The target was a bacterial protein containing a DUF2203 domain. Its site combined a helical face, running through Glu55, Tyr58, Ala59 and Val62, with the N-terminal loop around Ile3 and a patch of strand and loop around Leu79 and Arg94. The structures and binding effects described here were all predicted by a model, and experiments might show otherwise.

Target sequence: MPIEHPAPRIFTLDEALSVFPRVTALTDHAVSAAAVVEAQLVAVKESAERRKELEAEYADVVRGWAQDVMRLGCEVKGLWLVDFDNGEGYYCWRYPEERLEYFHDYASGFTGRTKIA

The starting design, a 93-residue minibinder, laid two helices across this site and served as the first baseline, the best design so far.

Starting binder sequence: LSPEERRRLRRRFLRREIPKLGREIVILKRIAEYLMEEIIETKRRLRESSDGEERADLRQLLRDLKYLHAMFKGAIETHKEIRQAFIEELRKL

Co-folded model of the target and the binder:
């Protein structure tokens, strides 16, 4: 299935915060679906065909999540990591963080993020 | 919360999350391997195809597989970085 790559949106903090509950809902659903597939992958022992089906299913869960998040104007930077471009850097969130409260400039990446004051 | 209680809660969180990240890395590696196998097979099908519509479909599939493979490879690296940072933090608490 084709993956769409819409142009990223530029967010103010207020706009990012208004979209954020939708991002967490999409991510909660995807994490739950992925966890079910992971449990099945751990349990499968003797069927190469079944293992490949489950691996494909896991990849498809991630594809669907990435596509949904990108359609909101966000960028996917990892699992389960979502960036909101604000024109100077990114408001940065990773599941299971409860709030959108971190920022990093374009050069710093996830590990260089700081709390929004 | 007191500073000691804050540290206790943080230790509990880290002790849970570090092994969880380790288990996730194993699964992500399996998915990345699966995607690489699909990339290789898709390239083989392209070498053997002479039908224009089939070739266009296979090229689109290959682009999607490469995107997903890169995403999972990146996720593995990010998971490793976070896990290592958590291990270092736990040592200091």
């Amino acid at each position: 299935m084709p993956i769409e790559h819409p142009a990223p949106r530029i967010f103010t903090l207020d706009e990012a915060l208004s979209v954020f509950p939708r991002v967490t809902a999409l991510t909660d659903h995807a994490v739950s679906a992925a966890a079910v597939v992971e449990a099945q992958l751990v349990a499968v022992k003797e069927s190469a065909e079944r293992r490949k089906e489950l691996e494909a299913e896991y990849a498809d869960v991630v594809r669907g999540w990435a596509q949904d998040v990108m359609r909101l104007g966000c960028e996917v930077k990892g699992l389960w990591l979502v960036d909101f471009d604000n024109g100077e850097g990114y408001y940065c969130w990773r599941y299971p963080e409860e709030r959108l409260e971190y920022f990093h400039d374009y050069a710093s990446g996830f590990t260089g993020r700081t709390k929004i004051a | 919360l007191s500073p000691e209680e804050r540290r206790r809660l943080r230790r509990r969180f880290l002790r849970r999350e570090i092994p969880k990240l380790g288990r996730e890395i194993v699964i992500l590696k399996r998915i990345a391997e699966y995607l690489m196998e699909e990339i290789i097979e898709t390239k083989r099908r392209l070498r053997e195809s002479s039908d224009g519509e089939e070739r266009a479909d296979l090229r689109q599939l290959l682009r999607d597989l490469k995107y997903l493979h890169a995403m999972f490879k990146g996720a593995i690296e990010t998971h490793k970085e976070i896990r290592q940072a958590f291990i270092e933090e736990l040592r200091k608490l």

The first trial was Tyr34Phe + Phe72Gln. The binder's Tyr34 had rested against target Glu55 and Ala56, and its Phe72 against target Tyr58, Ala59, Val62 and Leu79. Carrying both mutations, the binder was predicted to interact far more weakly than the baseline. Phe34 kept the old contacts and added target Lys52, whereas Gln72 found no stable partner. A polar amide probably suited that hydrophobic patch poorly, although the mutations were not separated.

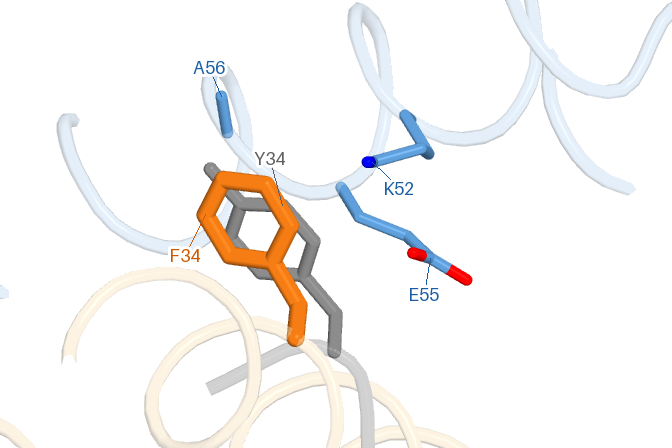
Tyr34Phe beside target Lys52, Glu55 and Ala56, with the old side chain gray, the new one orange and target residues blue. Each close-up shows one of several predicted models, with close polar atoms joined by dashes; the text counts only contacts that most of the models share.

Tyr67Ile + Leu68Val changed neighbors on the second helix. Both had touched target Ile3, with Tyr67 also reaching target His5 and Leu68 target Arg63. The modelled grip was greatly loosened. Ile67 made no lasting contact and Val68 kept only Arg63, suggesting that the shorter, β-branched side chains could not reach the target's N-terminal loop.

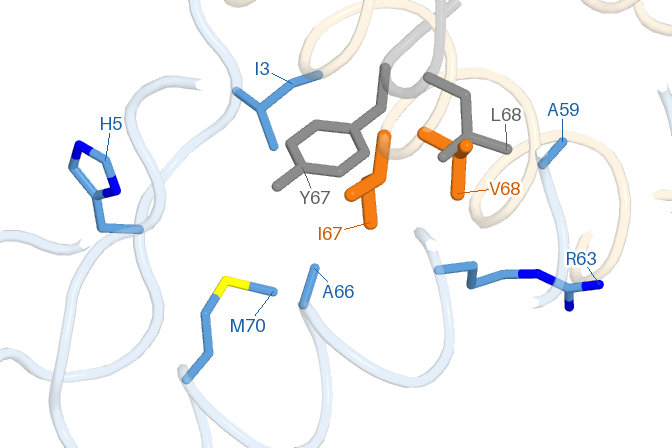
Tyr67Ile + Leu68Val with target Ile3, His5 and Arg63.

Arg30Asp + Leu35Asn + Phe72Leu replaced the aromatic ring at 72 and two marginal residues: Arg30 had grazed target Leu41 and Glu55, and Leu35 target Ala59. Once these were made, the predicted interaction was severely undermined. Asp30 brought a negative charge close to Glu55, Asn35 only brushed target Arg63, and Leu72 hardly reached target Val62. Repulsion and lost packing may both have contributed.

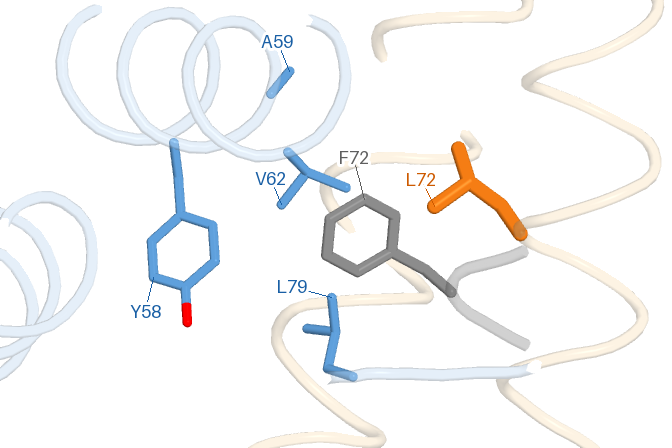
Phe72Leu with target Tyr58, Ala59, Val62 and Leu79.

In Lys20Arg + Leu28Met, the original lysine had no persistent partner and the leucine only skimmed target Leu79. Carrying this pair, the binder formed a stronger computed interaction, and the variant became the baseline. Met28 settled against Leu79, and Arg20 lay along target Tyr95 despite the like charge of target Arg94 nearby. The binder's Glu17 also gained a salt bridge to Arg94. Longer reach plausibly helped, but neither mutation could be credited alone.

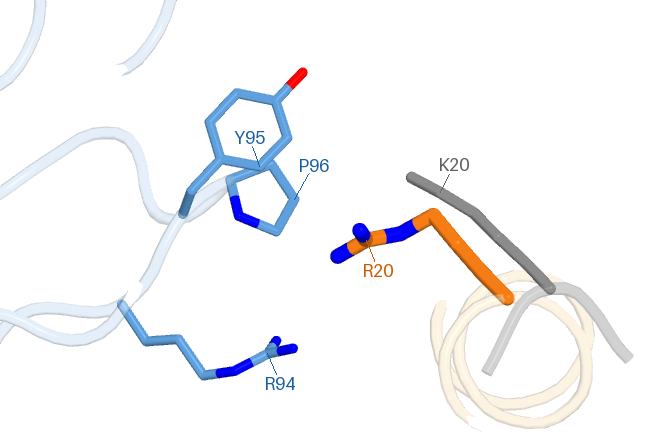
Lys20Arg near target Arg94, Tyr95 and Pro96.

The binder was next altered by Glu53Ala, at a position with no regular target contact. Its predicted grip stayed about as it was, and the baseline stood. Alanine was equally detached, as expected away from the interface.

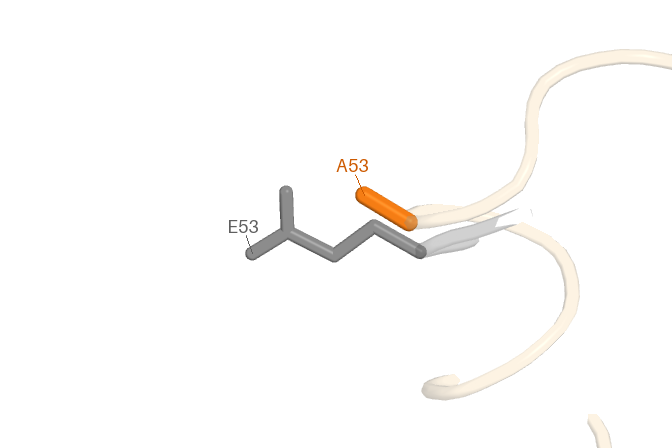
Glu53Ala, with no target residue close enough to be drawn.

Ile31Tyr enlarged a first-helix residue that had nestled against target Glu55, Tyr58 and Ala59. Once it was made, the modelled interaction was badly undermined. Tyr31 held no steady contact, and the binder's Phe72 lost Tyr58. The ring was probably too bulky for this close approach and displaced the binder.

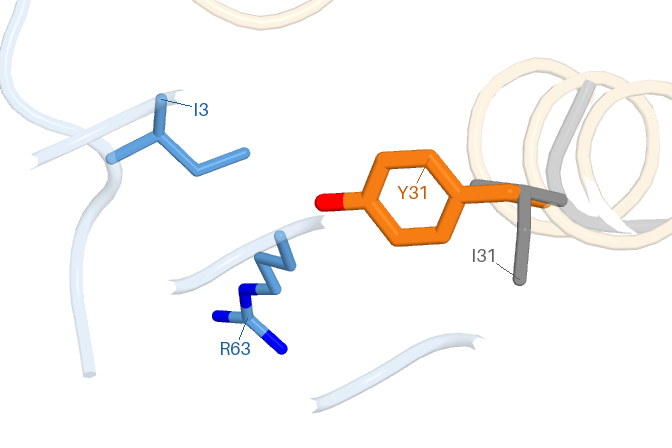
Ile31Tyr with target Ile3 and Arg63, the old binder laid onto the new pose.

Arg20His + Tyr67Arg replaced the residue beside target Tyr95 and the ring against target Ile3 and His5. With both, the binder's predicted interaction fell far below the baseline's. His20 lost touch with the target. Arg67 hydrogen-bonded to His5 but missed Ile3, and the binder's Asp64 lost its hydrogen bond to the Ile3 backbone. The new polar contact apparently could not offset these losses.

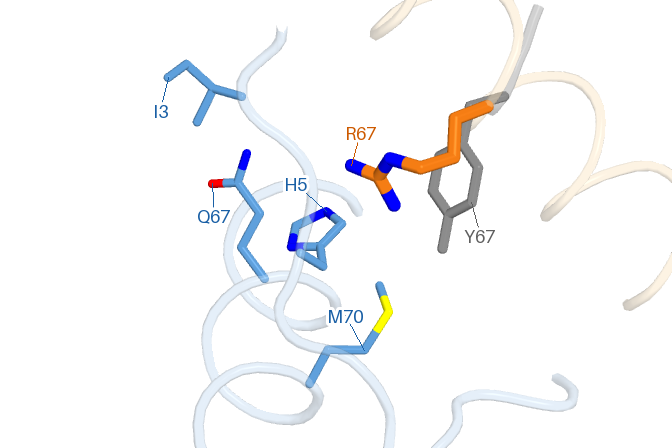
Tyr67Arg with target Ile3, His5 and Met70.

The binder was then altered by Tyr34Asp + Glu38Tyr + Met71Glu. Its Tyr34 had covered target Lys52, Glu55 and Ala56, its Glu38 had formed a salt bridge with Lys52, and its Met71 had touched target Val62 and Ala66. The computed grip was drastically loosened. The variant could not be placed reliably on the target, so its contacts were unknown, although carboxylates beside Glu55 and on a nonpolar patch were plausible liabilities.

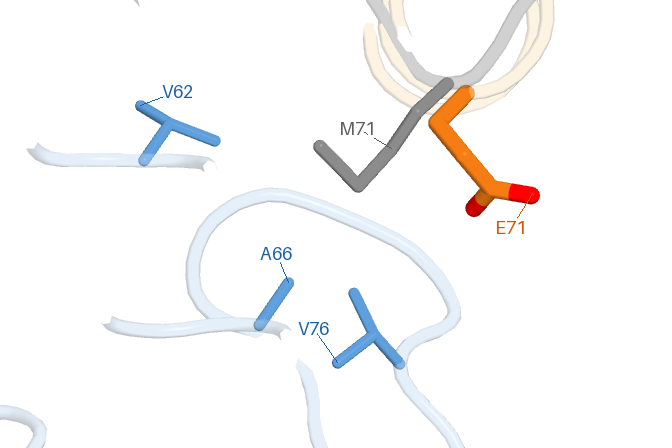
Met71Glu with target Val62, Ala66 and Val76, the variant laid onto the earlier design's pose.

Glu38Trp changed only the binder's salt-bridge partner for target Lys52. Once it was made, the predicted interaction was greatly undermined. Tryptophan found nothing to hold, and the binder's Ile31 lost target Ala59. A large neutral ring was evidently a poor substitute for an acid facing a lysine.

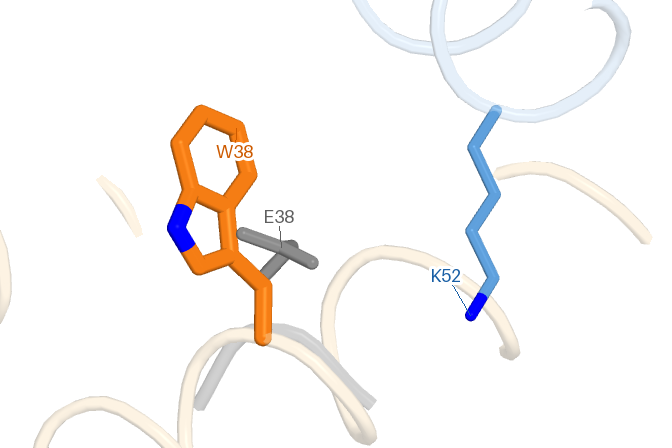
Glu38Trp near target Lys52.

Tyr67Thr removed the ring lying against target Ile3 and His5. Carrying it, the binder formed a weaker modelled interaction than the baseline. Thr67 touched neither residue, and the binder's Asp64 lost its packing against Ile3. Like isoleucine and arginine earlier, threonine seemed unable to replace the tyrosine's broad contact with the loop.

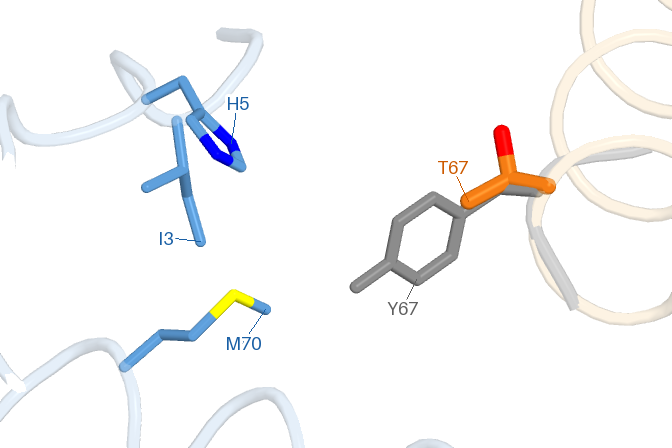
Tyr67Thr with target Ile3, His5 and Met70.

Leu21Ala + Tyr34Asn shortened a residue that had grazed target Arg94 and the ring spanning target Lys52, Glu55 and Ala56. The predicted grip was much loosened. Ala21 lost contact, while Asn34 kept Lys52 and hydrogen-bonded to Glu55 but left Ala56. The binder's Leu68 and Phe72 also shed contacts, so the hydrogen bond probably came at the expense of the overall fit.

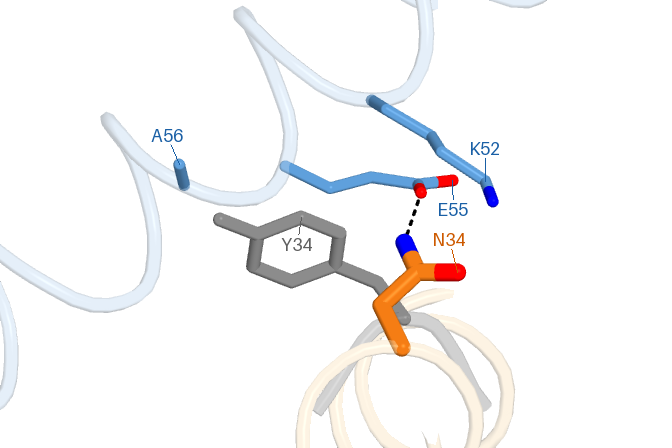
Tyr34Asn with target Lys52, Glu55 and Ala56.

Arg30Asn + Leu68Phe replaced an arginine near the like-charged target Arg51 and the leucine against target Ile3 and Arg63. Once these were made, the computed interaction was sharply undermined. Asn30 only brushed target Glu55, and Phe68 kept Arg63 alone. Since valine had also lost Ile3 here, leucine's shape may have mattered, though neither substitution was tested singly.

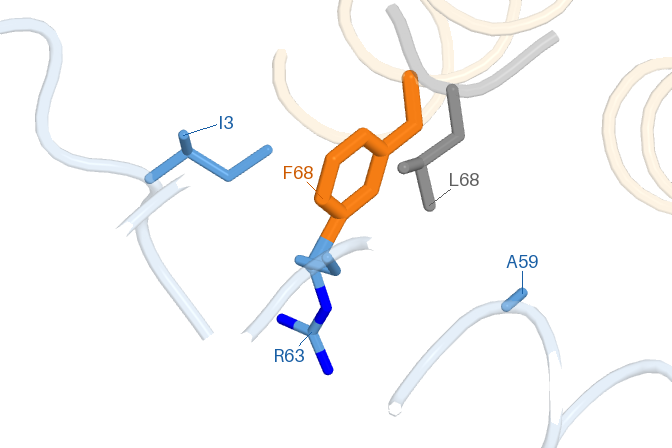
Leu68Phe with target Ile3, Ala59 and Arg63.

Ile27Asn + Arg30Tyr + Phe72Ala changed both helices. Ile27 had touched target Glu38, Leu41 and Tyr58, Arg30 had lain near target Arg51, and Phe72 had covered the patch around target Val62. Carrying all three, the binder was predicted to interact far more weakly. Asn27 hydrogen-bonded to target Glu38 and Tyr58, Tyr30 skimmed target Glu55, and Ala72 reached nothing. Lost hydrophobic burial was the likely cost, as in the other variants lacking Phe72.

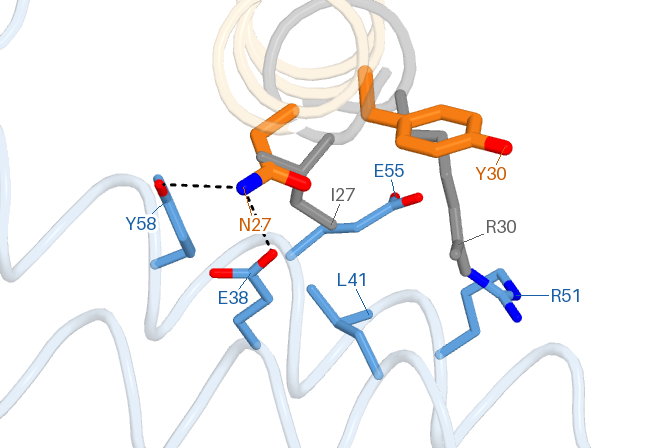
Ile27Asn + Arg30Tyr with target Glu38, Leu41, Arg51, Glu55 and Tyr58.

The binder was altered next by Glu38Trp + Ala75Asn + Phe86Met. Its Glu38 had paired with target Lys52, Ala75 had touched target Gly78 and Leu79, and Phe86 had no stable partner. Its modelled grip was greatly loosened. Asn75 hydrogen-bonded to the backbone of target Lys77 but left Leu79, while Trp38 and Met86 stayed unengaged. Glu38Trp had been very costly alone, so the result said little about the other two.

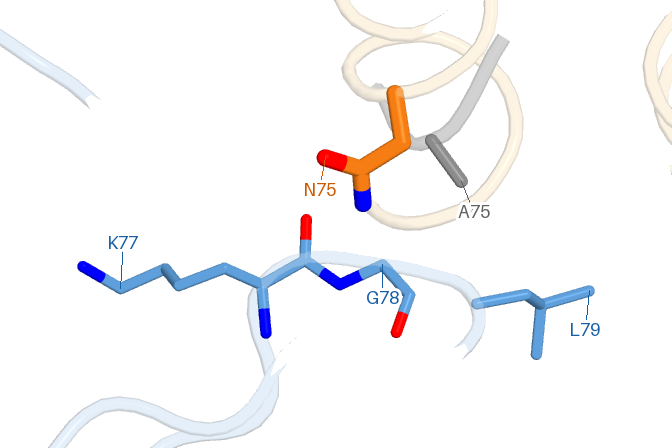
Ala75Asn with target Lys77, Gly78 and Leu79.

Ala75Met lengthened the small side chain beside target Gly78 and Leu79. Once it was made, the predicted interaction was strengthened, giving a new baseline. Met75 kept both contacts and extended to target Val62. The binder's Thr78 gained a hydrogen bond to the backbone of target Lys77, while its His79 lost one to that of Leu79. The flexible, nonpolar methionine probably filled space that alanine had left empty.

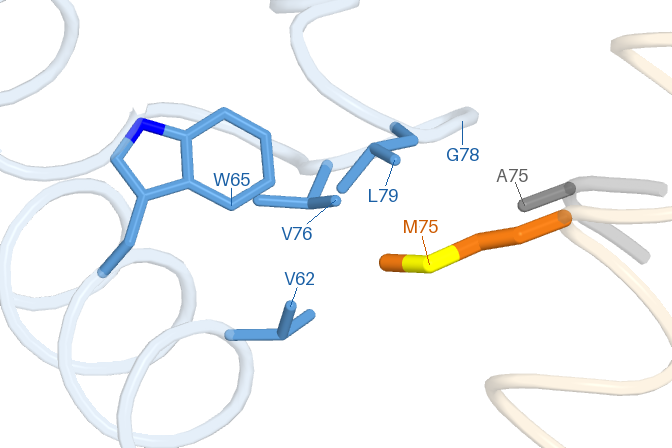
Ala75Met with target Val62, Gly78 and Leu79.

In Glu17Gln + Ile31Val + Glu53Ala, Glu17 had bridged to target Arg94 and touched Pro96, Ile31 had met target Glu55, Tyr58 and Ala59, and Glu53 had no partner. Carrying these, the binder formed a stronger computed interaction and became the baseline. Gln17 kept Pro96 without the salt bridge, Val31 kept all its predecessor's contacts, and Ala53 remained detached. The binder's Arg23 gained a salt bridge to target Glu38, while its Arg30 lost one to Glu55. Valine may have eased a tight spot, but the contacts did not clearly explain the gain.

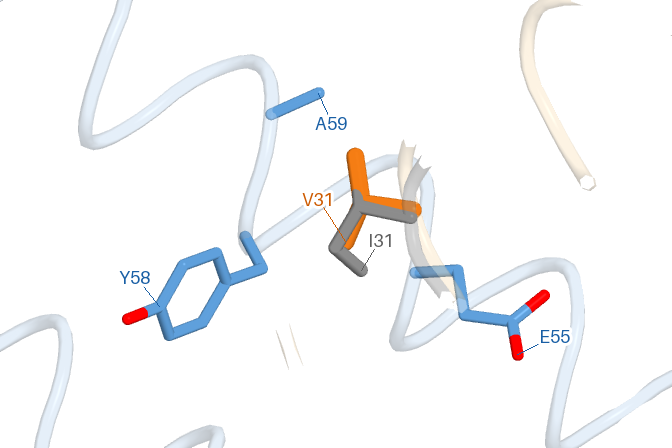
Ile31Val with target Glu55, Tyr58 and Ala59.

The binder was altered by Phe86Arg, at a residue that by now leaned on target Phe110. Its predicted grip was essentially unchanged, and the baseline was kept. Arg86 gave up that contact and approached the like-charged target Arg113, suggesting that this edge contributed little.

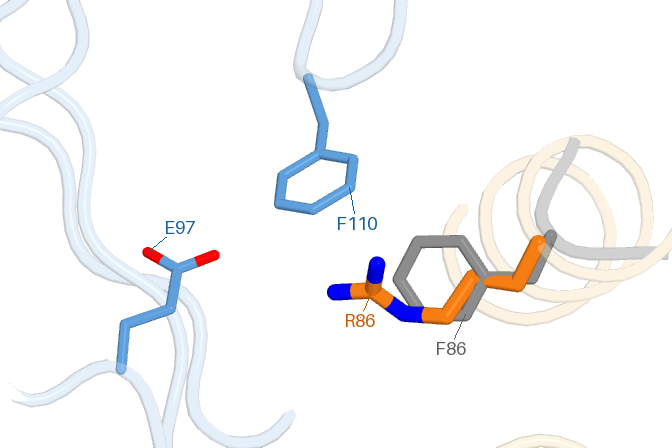
Phe86Arg near target Glu97 and Phe110.

Thr78Ser + Ala85Gly trimmed two residues. Thr78 had hydrogen-bonded to the backbone of target Lys77 and touched Gly78, while Ala85 had touched target Thr111. Once these were made, the modelled interaction was roughly preserved, and the baseline stood. Ser78 kept only the hydrogen bond and Gly85 made no contact, so the two methyl groups appeared dispensable.

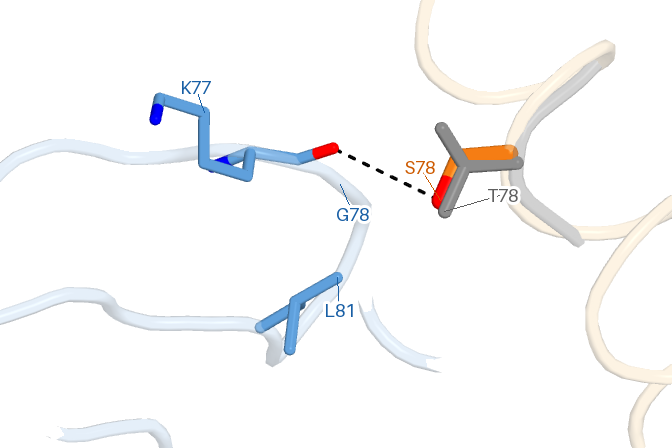
Thr78Ser with target Lys77, Gly78 and Leu81.

The best design overall carried Glu17Gln + Lys20Arg + Leu28Met + Ile31Val + Glu53Ala + Ala75Met. It was predicted to bind far better than the start, with a confidently modelled interface.

Final binder sequence: LSPEERRRLRRRFLRRQIPRLGREIVIMKRVAEYLMEEIIETKRRLRESSDGAERADLRQLLRDLKYLHAMFKGMIETHKEIRQAFIEELRKL

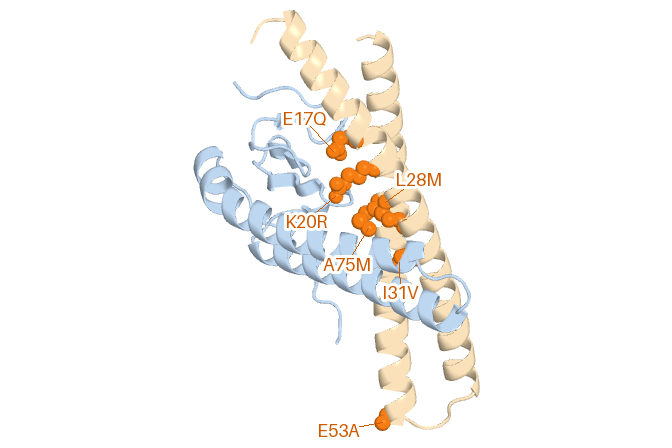
The final complex, with the target pale blue, the binder pale orange and side chains differing from the start as orange spheres.

Taken together, the predictions favored a hydrophobic center on the binder: Phe72 and Met75 around target Val62, Met28 against target Leu79, Ile27 against target Tyr58, and a compact aliphatic residue at 31. Binder Tyr67, Leu68 and Asp64 held the target's N-terminal loop, while Tyr34 covered the helix at target Glu55. The models also favored an acid facing target Lys52, a role that passed from binder Glu38 to Glu37 in the final complex. Binder positions 53, 85 and 86 tolerated the changes tried, and serine sufficed at 78. The predictions argued against a bulky ring at 31 or 38 and against removing the ring at 67. Less directly, since these mutations came in groups, they disfavored shrinking 72, placing acids near target Glu55, and trading nonpolar packing for isolated hydrogen bonds.